# Side-chain requirements of a nanobody directed at a fibronectin type-III domain

The target is a fibronectin type-III domain-containing protein from Actinomycetota, possibly represented here by a single domain. Its site consists mostly of β-strands, where small nonpolar residues lie among threonines and charged side chains, together with adjoining loop residues.

Target sequence: MLVPPTKPTVALTKSRATISWQFPVGATTPSAFVIERKSGNAWVTVGEVAADKRTFATTVRALGGSAGKSVTVRVVATLGDQRAESPSTTARVPRR

Starting nanobody (VHH) sequence: QVQLVESGGGLVQAGGSLRLSCTASGRTSSLASVAWFRQAPGKERDRVSAILWNIDNTWYHDSVKGRFTISRDNAKNTVYLQMNSLKPEDTAVYYCAATTRSGATSASQYDYWGQGTQVTVSS

Modelled complex:
């Protein structure tokens, strides 16, 4: 059974974002991690990375963010048709 | 709604290279990602590589990492798979597939498929 990644940490500057997560040693290995941002009531993919990765670098703009606003992200482990979704994290973009 | 046409398959000696092309037409503005799958005889279709349609982000299966490169030419609505250092185990029918779904990673989640192109790597 595929387990979810941990709740991600989100490090933001005015323009850049780094999303980090963990995954238990010895758990079923996913084929990929998918990084998603919340857009309204939906989740939109902003990246897909290999199963050995624990970070994803992107921009505030790619996360739908702007100065003083919040962005919400999650990390999803995938294997075949299985998806295991982390808890979401909301972080506020620094003001300019 | 979306049509995909592959090209570039063929016969090549081990250690050689091939470049596959996949041209998308129709309602391509709604695409989320394009992927290459391959199917060897008696095996399931496996995802080899994927690229997001509107964001520069790529994924590779471990078996091809460092040897294959996926890329996109937005002006031509074309996705490429450059295959270097080919091995006999790379022999398969290669399919281009596309989806409008966010986060698709398995064959069942891809809605549009090309007819496939044969790649044969001789020892």
């Amino acid at each position: 059974m595929l387990v979810p990644p941990t709740k991600p940490t989100v490090a933001l500057t005015k323009s850049r974002a780094t999303i980090s997560w963990q995954f238990p040693v010895g758990a079923t290995t996913p084929s990929a991690f998918v990084i998603e941002r919340k857009s309204g009531n939906a989740w939109v993919t902003v990246g897909e990375v290999a199963a050995d990765k624990r970070t994803f670098a992107t921009t505030v703009r790619a996360l739908g963010g702007s100065a003083g606003k919040s962005v919400t992200v999650r990390v999803v482990a995938t294997l075949g048709d299985q998806r295991a979704e982390s808890p979401s994290t909301t972080a506020r973009v620094p003001r300019r | 709604q979306v049509q995909l046409v592959e090209s570039g398959g063929g016969l090549v000696q081990a250690g050689g290279s091939l470049r596959l092309s996949c041209t998308a037409s129709g309602r391509t503005s709604s695409l989320a990602s394009v992927a290459w799958f391959r199917q060897a005889p008696g095996k399931e279709r496996d995802r080899v590589s994927a690229i997001l349609w509107n964001i520069d982000n790529t994924w590779y299966h471990d078996s091809v990492k460092g040897r294959f490169t996926i890329s996109r030419d937005n002006a031509k609505n074309t996705v490429y798979l450059q295959m270097n250092s080919l091995k006999p185990e790379d022999t398969a029918v290669y399919y281009c597939a596309a989806t409008t779904r966010s986060g698709a990673t398995s064959a069942s989640q891809y809605d549009y498929w090309g007819q496939g192109t044969q790649v044969t790597v001789s020892s």

All structures and binding effects described here are computed predictions, not laboratory observations. Residues are numbered sequentially along each chain, without an antibody numbering scheme.

In the starting model, the binder's framework residue Arg47 forms a salt bridge with target Glu48. CDR2 lies against that glutamate and its neighbours, while CDR3 stretches from target Thr45 to the loop at Gly80 and Asp81. Each variant is made from, and compared with, the working design, meaning the best design up to that point.

## 1. Asn57Asp

Binder Asn57, in CDR2, rests against target Gly47 and Glu48 and hydrogen-bonds to the Glu48 backbone. Substituting aspartate is predicted to be harmful, and the complex can no longer be modelled with confidence. Aspartate lacks the amide's hydrogen-bond donor and brings negative charge near a glutamate, either of which could be responsible.

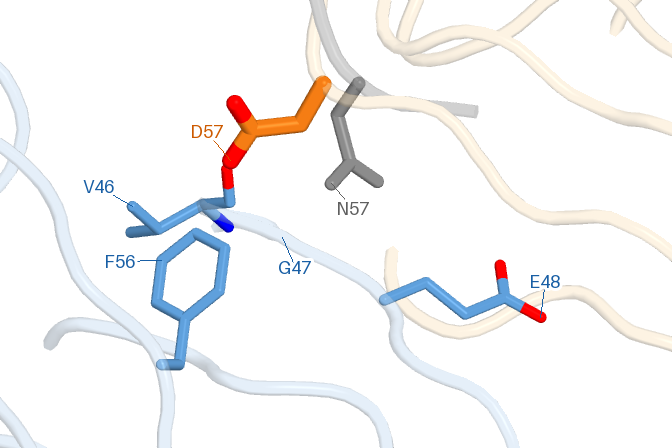
Asn57Asp is shown near target Val46, Gly47, Glu48 and Phe56, with the old side chain gray, the new one orange and the target's residues blue. The close-ups each come from a single predicted structure, whose polar contacts are dashed; the discussion ignores those that don't recur across predictions.

## 2. Ala50Tyr

Tyrosine replaces CDR2 Ala50, which only grazes target Glu48. The prediction is that this is harmful, and no reliable pose emerges. There may be too little room for an aromatic ring.

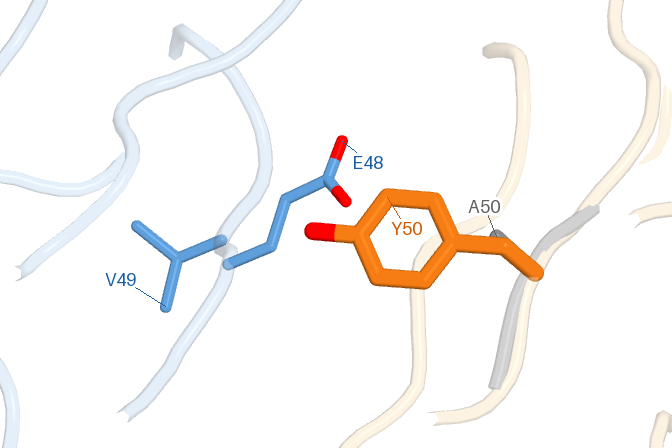
Ala50Tyr is laid onto the earlier design's pose beside target Glu48 and Val49.

## 3. Ser108Tyr

In CDR3, Ser108 hydrogen-bonds to target Asp81. Tyrosine here is predicted to be harmful, leaving the binder's placement uncertain. It retains a hydroxyl, but probably holds it too far from the backbone to reproduce the serine's bond.

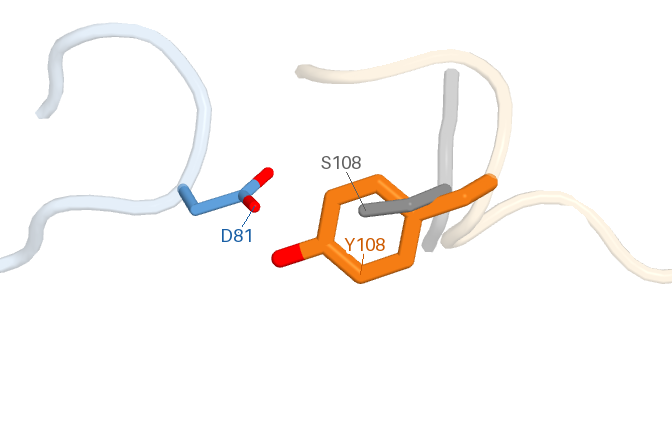
Ser108Tyr is shown with target Asp81.

## 4. Ser106Gly

CDR3 Ser106 lies against target Gly80 and hydrogen-bonds to Asp81. Its replacement by glycine is predicted to be helpful, and Gly106 enters the working design.

The glycine bonds backbone to backbone with target Gly80. Binder Thr105 also gains a hydrogen bond to the Gly80 backbone, the backbone of binder Ser108 bonds to target Asp81, and binder Trp59 settles against target Ser31. Removing the side chain plausibly lets CDR3 fit the target loop more closely.

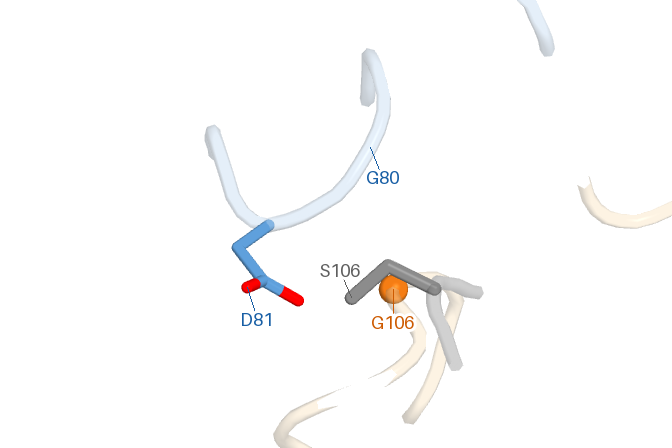
Ser106Gly is shown with target Gly80 and Asp81.

## 5. Gly103Thr

The backbone of CDR3 Gly103 hydrogen-bonds to target Thr45 and Arg83. Introducing threonine is predicted to be harmful, so glycine stays.

Thr103 contacts target Val34 and Arg83 and hydrogen-bonds to Glu36 and Thr45. However, neighbouring binder Ser102 exchanges its side-chain bonds to Thr45 for a backbone bond. The branched side chain may earn its contacts at the cost of disturbing that neighbour.

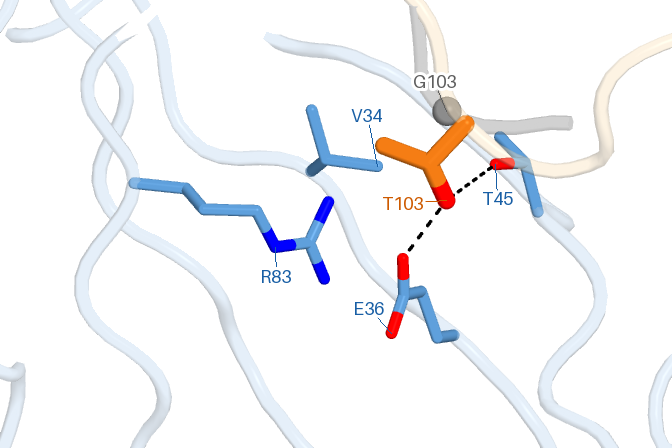
Gly103Thr is shown among target Val34, Glu36, Thr45 and Arg83.

## 6. Leu52Phe and Gly106Ser

This variant enlarges CDR2 Leu52, which leans on target Thr45, and restores serine at Gly106, whose backbone bonds to target Gly80. Together the substitutions are predicted to be very harmful, and no trustworthy complex results. Crowding by the ring and reduced loop flexibility are both possible, but their effects cannot be separated.

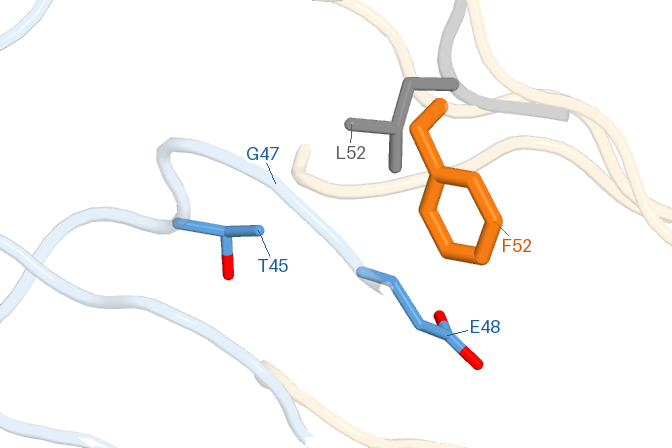
Leu52Phe is shown near target Thr45, Gly47 and Glu48.

## 7. Gly103Ser and Thr105Ser

Serine replaces two CDR3 residues: Gly103, bonded through its backbone to target Thr45 and Arg83, and Thr105, which touches target Thr78 and bonds to the Gly80 backbone. The pair is predicted to be very helpful, and both are carried forward.

Ser103 keeps the backbone bond to target Thr45, meets Val34 and hydrogen-bonds to Glu36. Ser105 preserves the threonine's contacts, while binder Ser108 loses its backbone bond to target Asp81. An unbranched residue at 103 may reach Glu36 without the disturbance seen with threonine, although neither substitution can be credited alone.

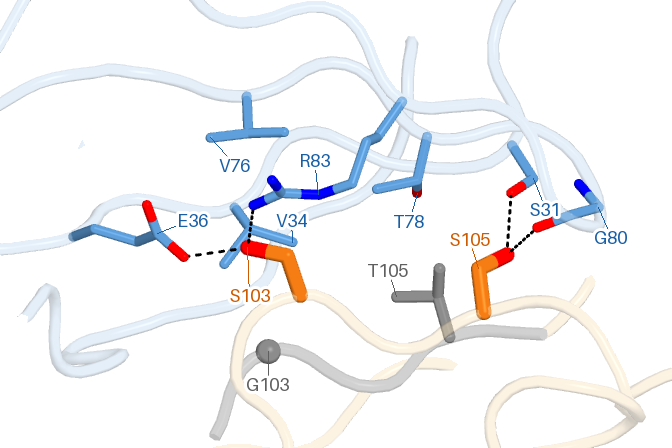
Gly103Ser and Thr105Ser are shown with target Ser31, Val34, Glu36, Val76, Thr78, Gly80 and Arg83.

## 8. Thr58Arg and Ser102Lys

Positive charges replace CDR2 Thr58, in marginal contact with target Glu48, and CDR3 Ser102, which hydrogen-bonds to target Glu36 and to the side chain and backbone of Thr45. The combination is predicted to be very harmful, with no dependable binding arrangement. Nearby glutamates apparently do not compensate for introducing these long side chains.

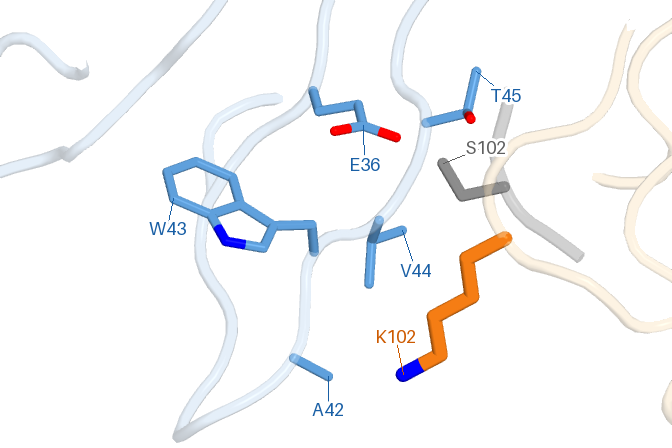
Ser102Lys is laid onto the earlier design's pose near target Glu36, Ala42, Trp43, Val44 and Thr45.

## 9. Ser102Lys

Here lysine alone replaces the serine bonded to target Glu36 and Thr45. This too is predicted to be very harmful.

Lys102 lies against target Val44 and bonds to Thr45 only through its own backbone, forming no salt bridge with Glu36. Binder Ser103 loses its Val34 contact and backbone bond to Thr45, and binder Gln109 loses a bond to the target Asp81 backbone. The short hydroxyl side chain at 102 therefore seems to help position much of CDR3.

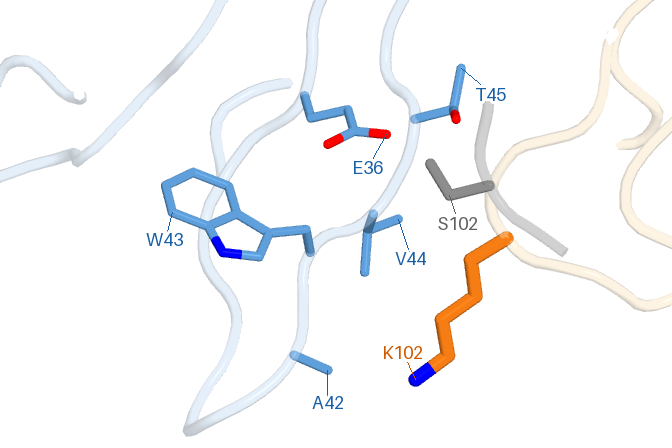
Ser102Lys is shown with target Glu36, Ala42, Trp43, Val44 and Thr45.

## 10. Thr58Ser

This substitution removes a methyl group from CDR2 Thr58, which scarcely reaches target Glu48. It is predicted to be helpful, and Ser58 joins the working design. The serine is just as peripheral, so the contacts do not explain the gain.

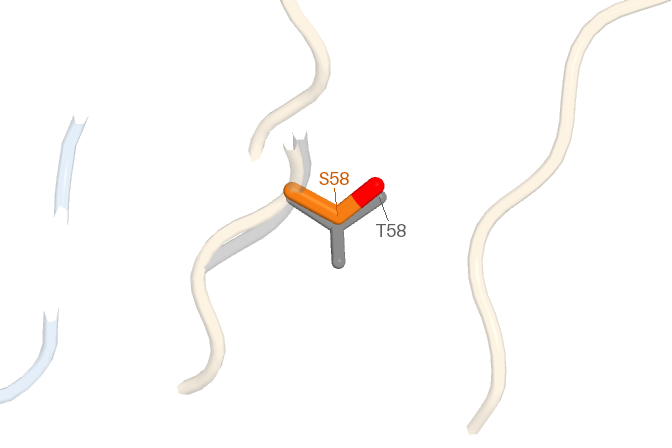
Thr58Ser is shown with no target residue close enough to be drawn.

## 11. Asn57Phe and Ser103Asn

Binder Asn57 touches target Gly47 and bonds to the Glu48 backbone, while binder Ser103 contacts target Val34 and now bonds to Glu36, Thr45 and Arg83. Changing them to phenylalanine and asparagine is predicted to be very harmful. The pose becomes uncertain, perhaps through loss of the amide at 57, added bulk at 103, or both.

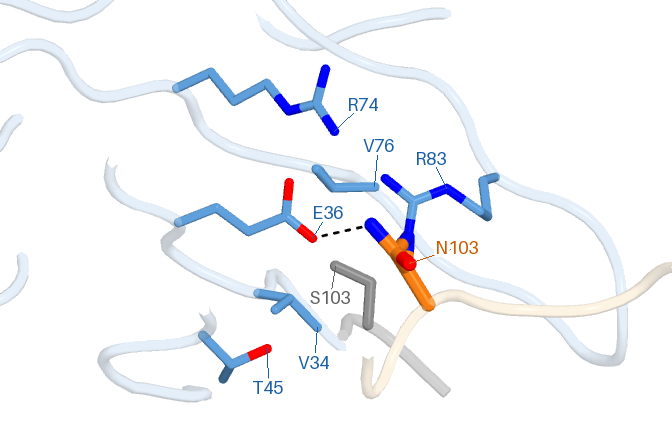
Ser103Asn is shown among target Val34, Glu36, Thr45, Arg74, Val76 and Arg83.

## 12. Leu52Tyr and Trp59Ile

Both substitutions fall in CDR2, where Leu52 contacts target Thr45 and Val46, and Trp59 covers target Ser31, Ala32 and Glu48 while bonding to the Ser31 backbone. They are predicted to be very harmful, and the binder is not reliably placed. Isoleucine offers neither the indole's broad face nor its NH donor, and tyrosine may fit poorly at 52, so either could contribute.

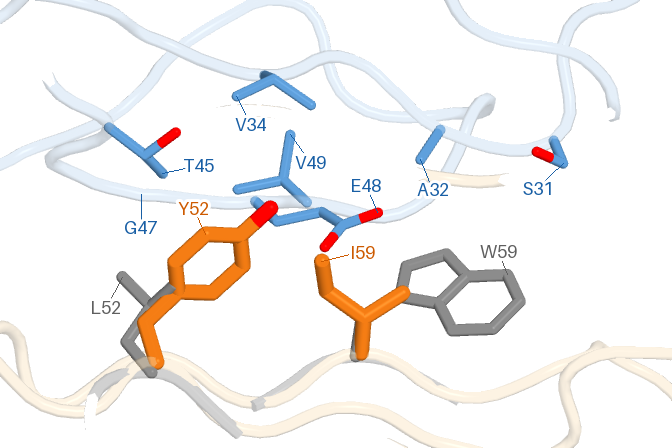
Trp59Ile and Leu52Tyr are laid onto the earlier design's pose with target Ser31, Ala32, Val34, Thr45, Gly47, Glu48 and Val49.

## 13. Ser108Tyr

Tyrosine again replaces binder Ser108, which still bonds to target Asp81 in the updated working design. In this setting it is predicted to be very harmful. Tyr108 makes no persistent contact with the target, supporting the inference that a short donor suits Asp81 better.

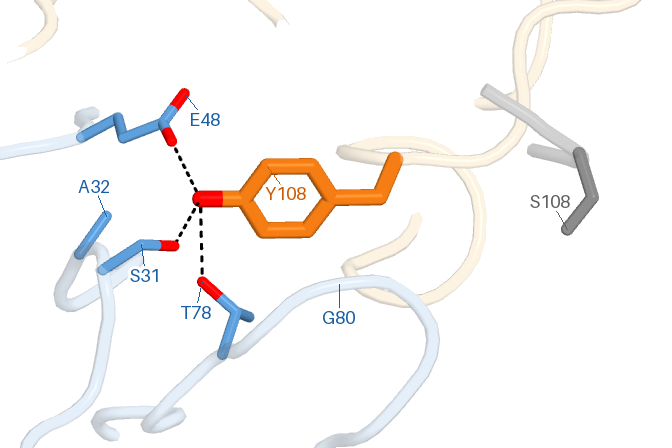
Ser108Tyr is shown with the old binder laid onto the new pose, near target Ser31, Ala32, Glu48, Thr78 and Gly80.

## 14. Ser102Thr

Threonine adds a methyl group to binder Ser102, which touches target Val44 and bonds to Glu36 and Thr45. The addition is predicted to be harmful. Thr102 retains the Glu36 and Val44 contacts but loses the bonds to Thr45, suggesting that branching stops the hydroxyl from serving both polar partners.

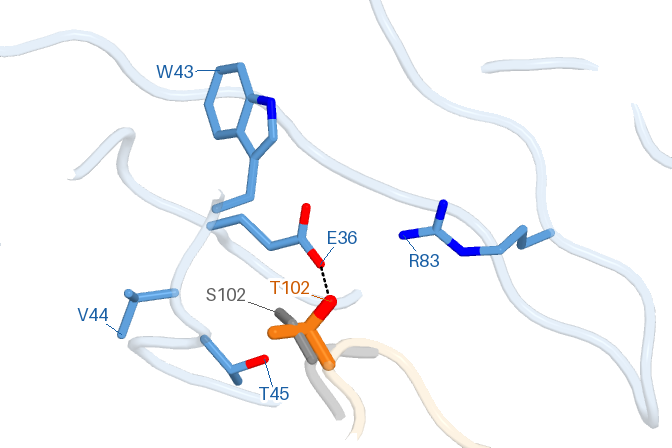
Ser102Thr is shown with target Glu36, Trp43, Val44, Thr45 and Arg83.

## 15. Gly106Ser

Binder Gly106, whose backbone bonds to that of target Gly80, reverts to serine on its own. The reversion is predicted to be very harmful and yields no convincing pose. Since the starting design accommodated serine, the revised loop may depend more heavily on the conformations or close approach that glycine allows.

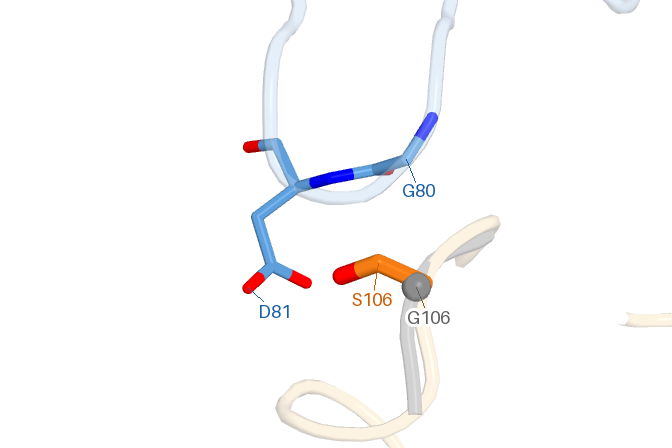
Gly106Ser is laid onto the earlier design's pose beside target Gly80 and Asp81.

## 16. Ala50Asp and Ser102Asn

Aspartate replaces binder Ala50, at the fringe of target Glu48, and asparagine replaces binder Ser102, the partner of target Glu36, Val44 and Thr45. This pairing is predicted to be very harmful, leaving the complex poorly defined. Charge repulsion at 50 and an overlong side chain at 102 are both plausible causes.

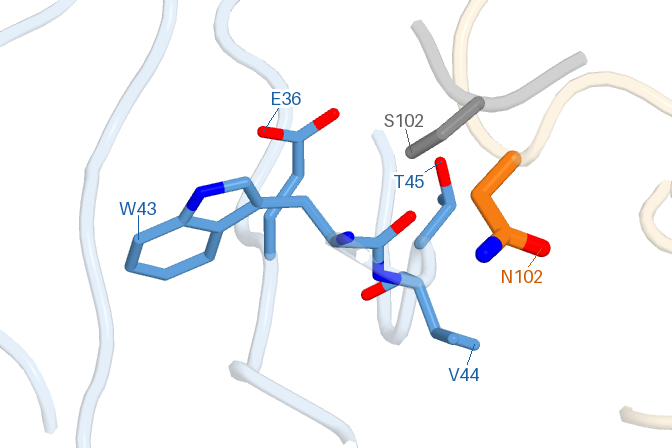
Ser102Asn is laid onto the earlier design's pose near target Glu36, Trp43, Val44 and Thr45.

## 17. Ser103Gly and Ser105Thr

The starting residues return at binder Ser103, which engages target Val34, Glu36, Thr45 and Arg83, and binder Ser105, which engages target Thr78 and Gly80. Their return is predicted to be very harmful.

Gly103 offers only backbone bonds to Thr45 and Arg83, whereas Thr105 matches the serine's contacts. Binder Ser102 also loses its bond to target Glu36, and binder Ile55 its contact with target Val46. This pattern points toward position 103, but the joint reversion cannot establish that.

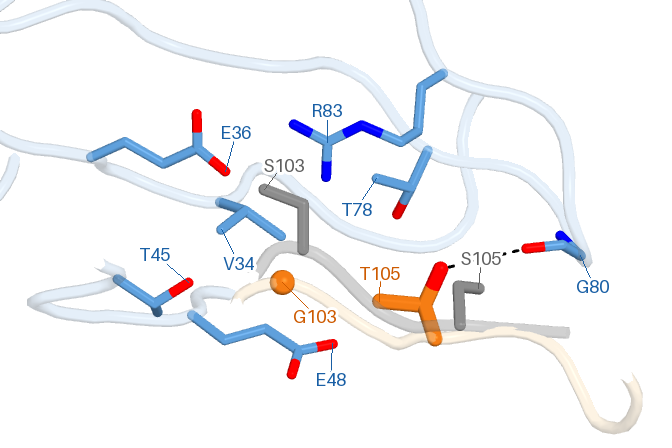
Ser103Gly and Ser105Thr are shown with target Val34, Glu36, Thr45, Glu48, Thr78, Gly80 and Arg83.

## 18. Leu52His and Trp59Ala

Histidine replaces binder Leu52 against target Thr45 and Val46, and alanine replaces binder Trp59 over target Ser31, Ala32 and Glu48. The predicted effect is very harmful, with no well-supported pose. Removing the indole probably sacrifices considerable packing, though the more polar residue at 52 may also matter.

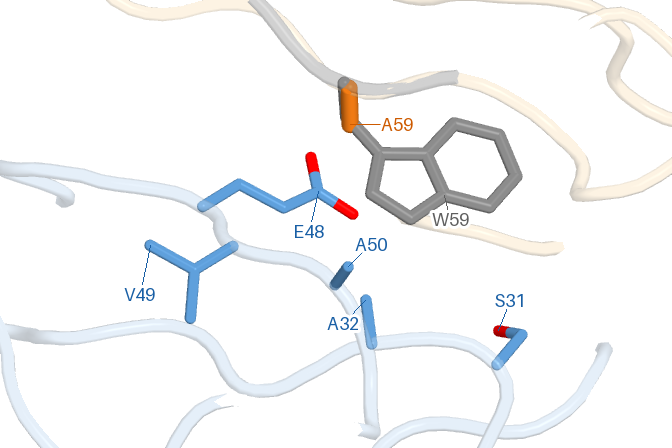
Trp59Ala is laid onto the earlier design's pose with target Ser31, Ala32, Glu48, Val49 and Ala50.

## 19. Leu52Thr and Ser108Pro

Binder Leu52, resting on target Thr45 and Val46, becomes threonine, while binder Ser108, bonded to target Asp81, becomes proline. These substitutions are predicted to be very harmful, and the binder's position is unresolved. Threonine may be too short to replace leucine, and proline removes a hydroxyl while constraining the backbone. Their separate contributions are unknown.

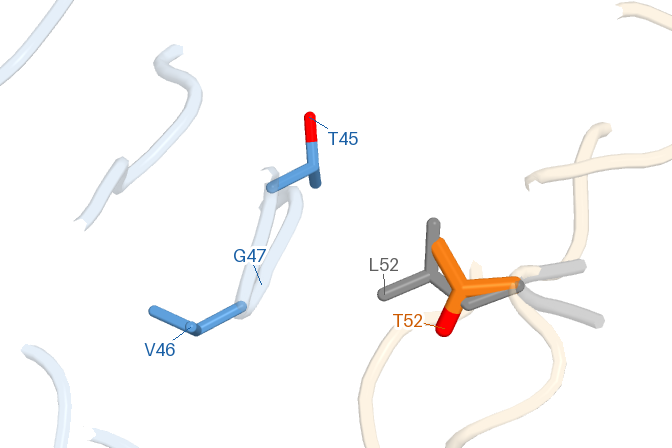
Leu52Thr is laid onto the earlier design's pose beside target Thr45, Val46 and Gly47.

## The final design and the target's preferences

The best design overall is variant 10, which carries Thr58Ser, Gly103Ser, Thr105Ser and Ser106Gly. It is predicted to be far better than the starting nanobody, and its interface is modelled with confidence.

Final sequence: QVQLVESGGGLVQAGGSLRLSCTASGRTSSLASVAWFRQAPGKERDRVSAILWNIDNSWYHDSVKGRFTISRDNAKNTVYLQMNSLKPEDTAVYYCAATTRSSASGASQYDYWGQGTQVTVSS

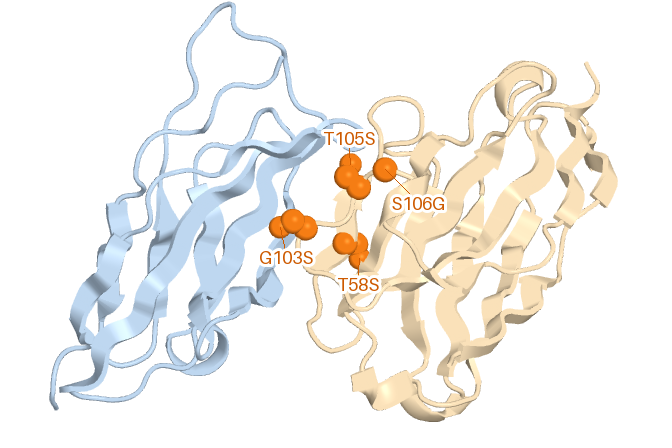
The whole final complex is shown with the target pale blue, the binder pale orange and the side chains that differ from the start as orange spheres.

In CDR3, the predictions favor small residues that hydrogen-bond at close range. Unbranched serines at binder positions 102 and 103 suit the surface around target Glu36 and Thr45. Binder Ser105 and Gly106 engage the backbone of target Gly80, while binder Ser108 and Gln109 meet target Asp81. Single substitutions support Ser102, Gly106 and Ser108, whereas Ser103 and Ser105 are supported as a pair.

In CDR2, the predictions favor keeping Leu52 against target Thr45 and Val46, the Asn57 amide at the target Glu48 backbone, and the Trp59 indole over target Ser31 and Ala32, although positions 52 and 59 change only in combinations. Serine is preferred to threonine at 58 for no evident structural reason. Binder Arg47 supplies the salt bridge to target Glu48 and binder Ile55 contacts target Val46, but these, like Gln109, remain untested.

The models disfavor aromatic bulk at binder positions 50 and 108, negative charge at 57, branching at 102 or 103, and lysine at 102 despite the nearby glutamate. Overall, they favor a compact, serine-rich CDR3 lying close to the target, supported by hydrophobic and aromatic packing from CDR2.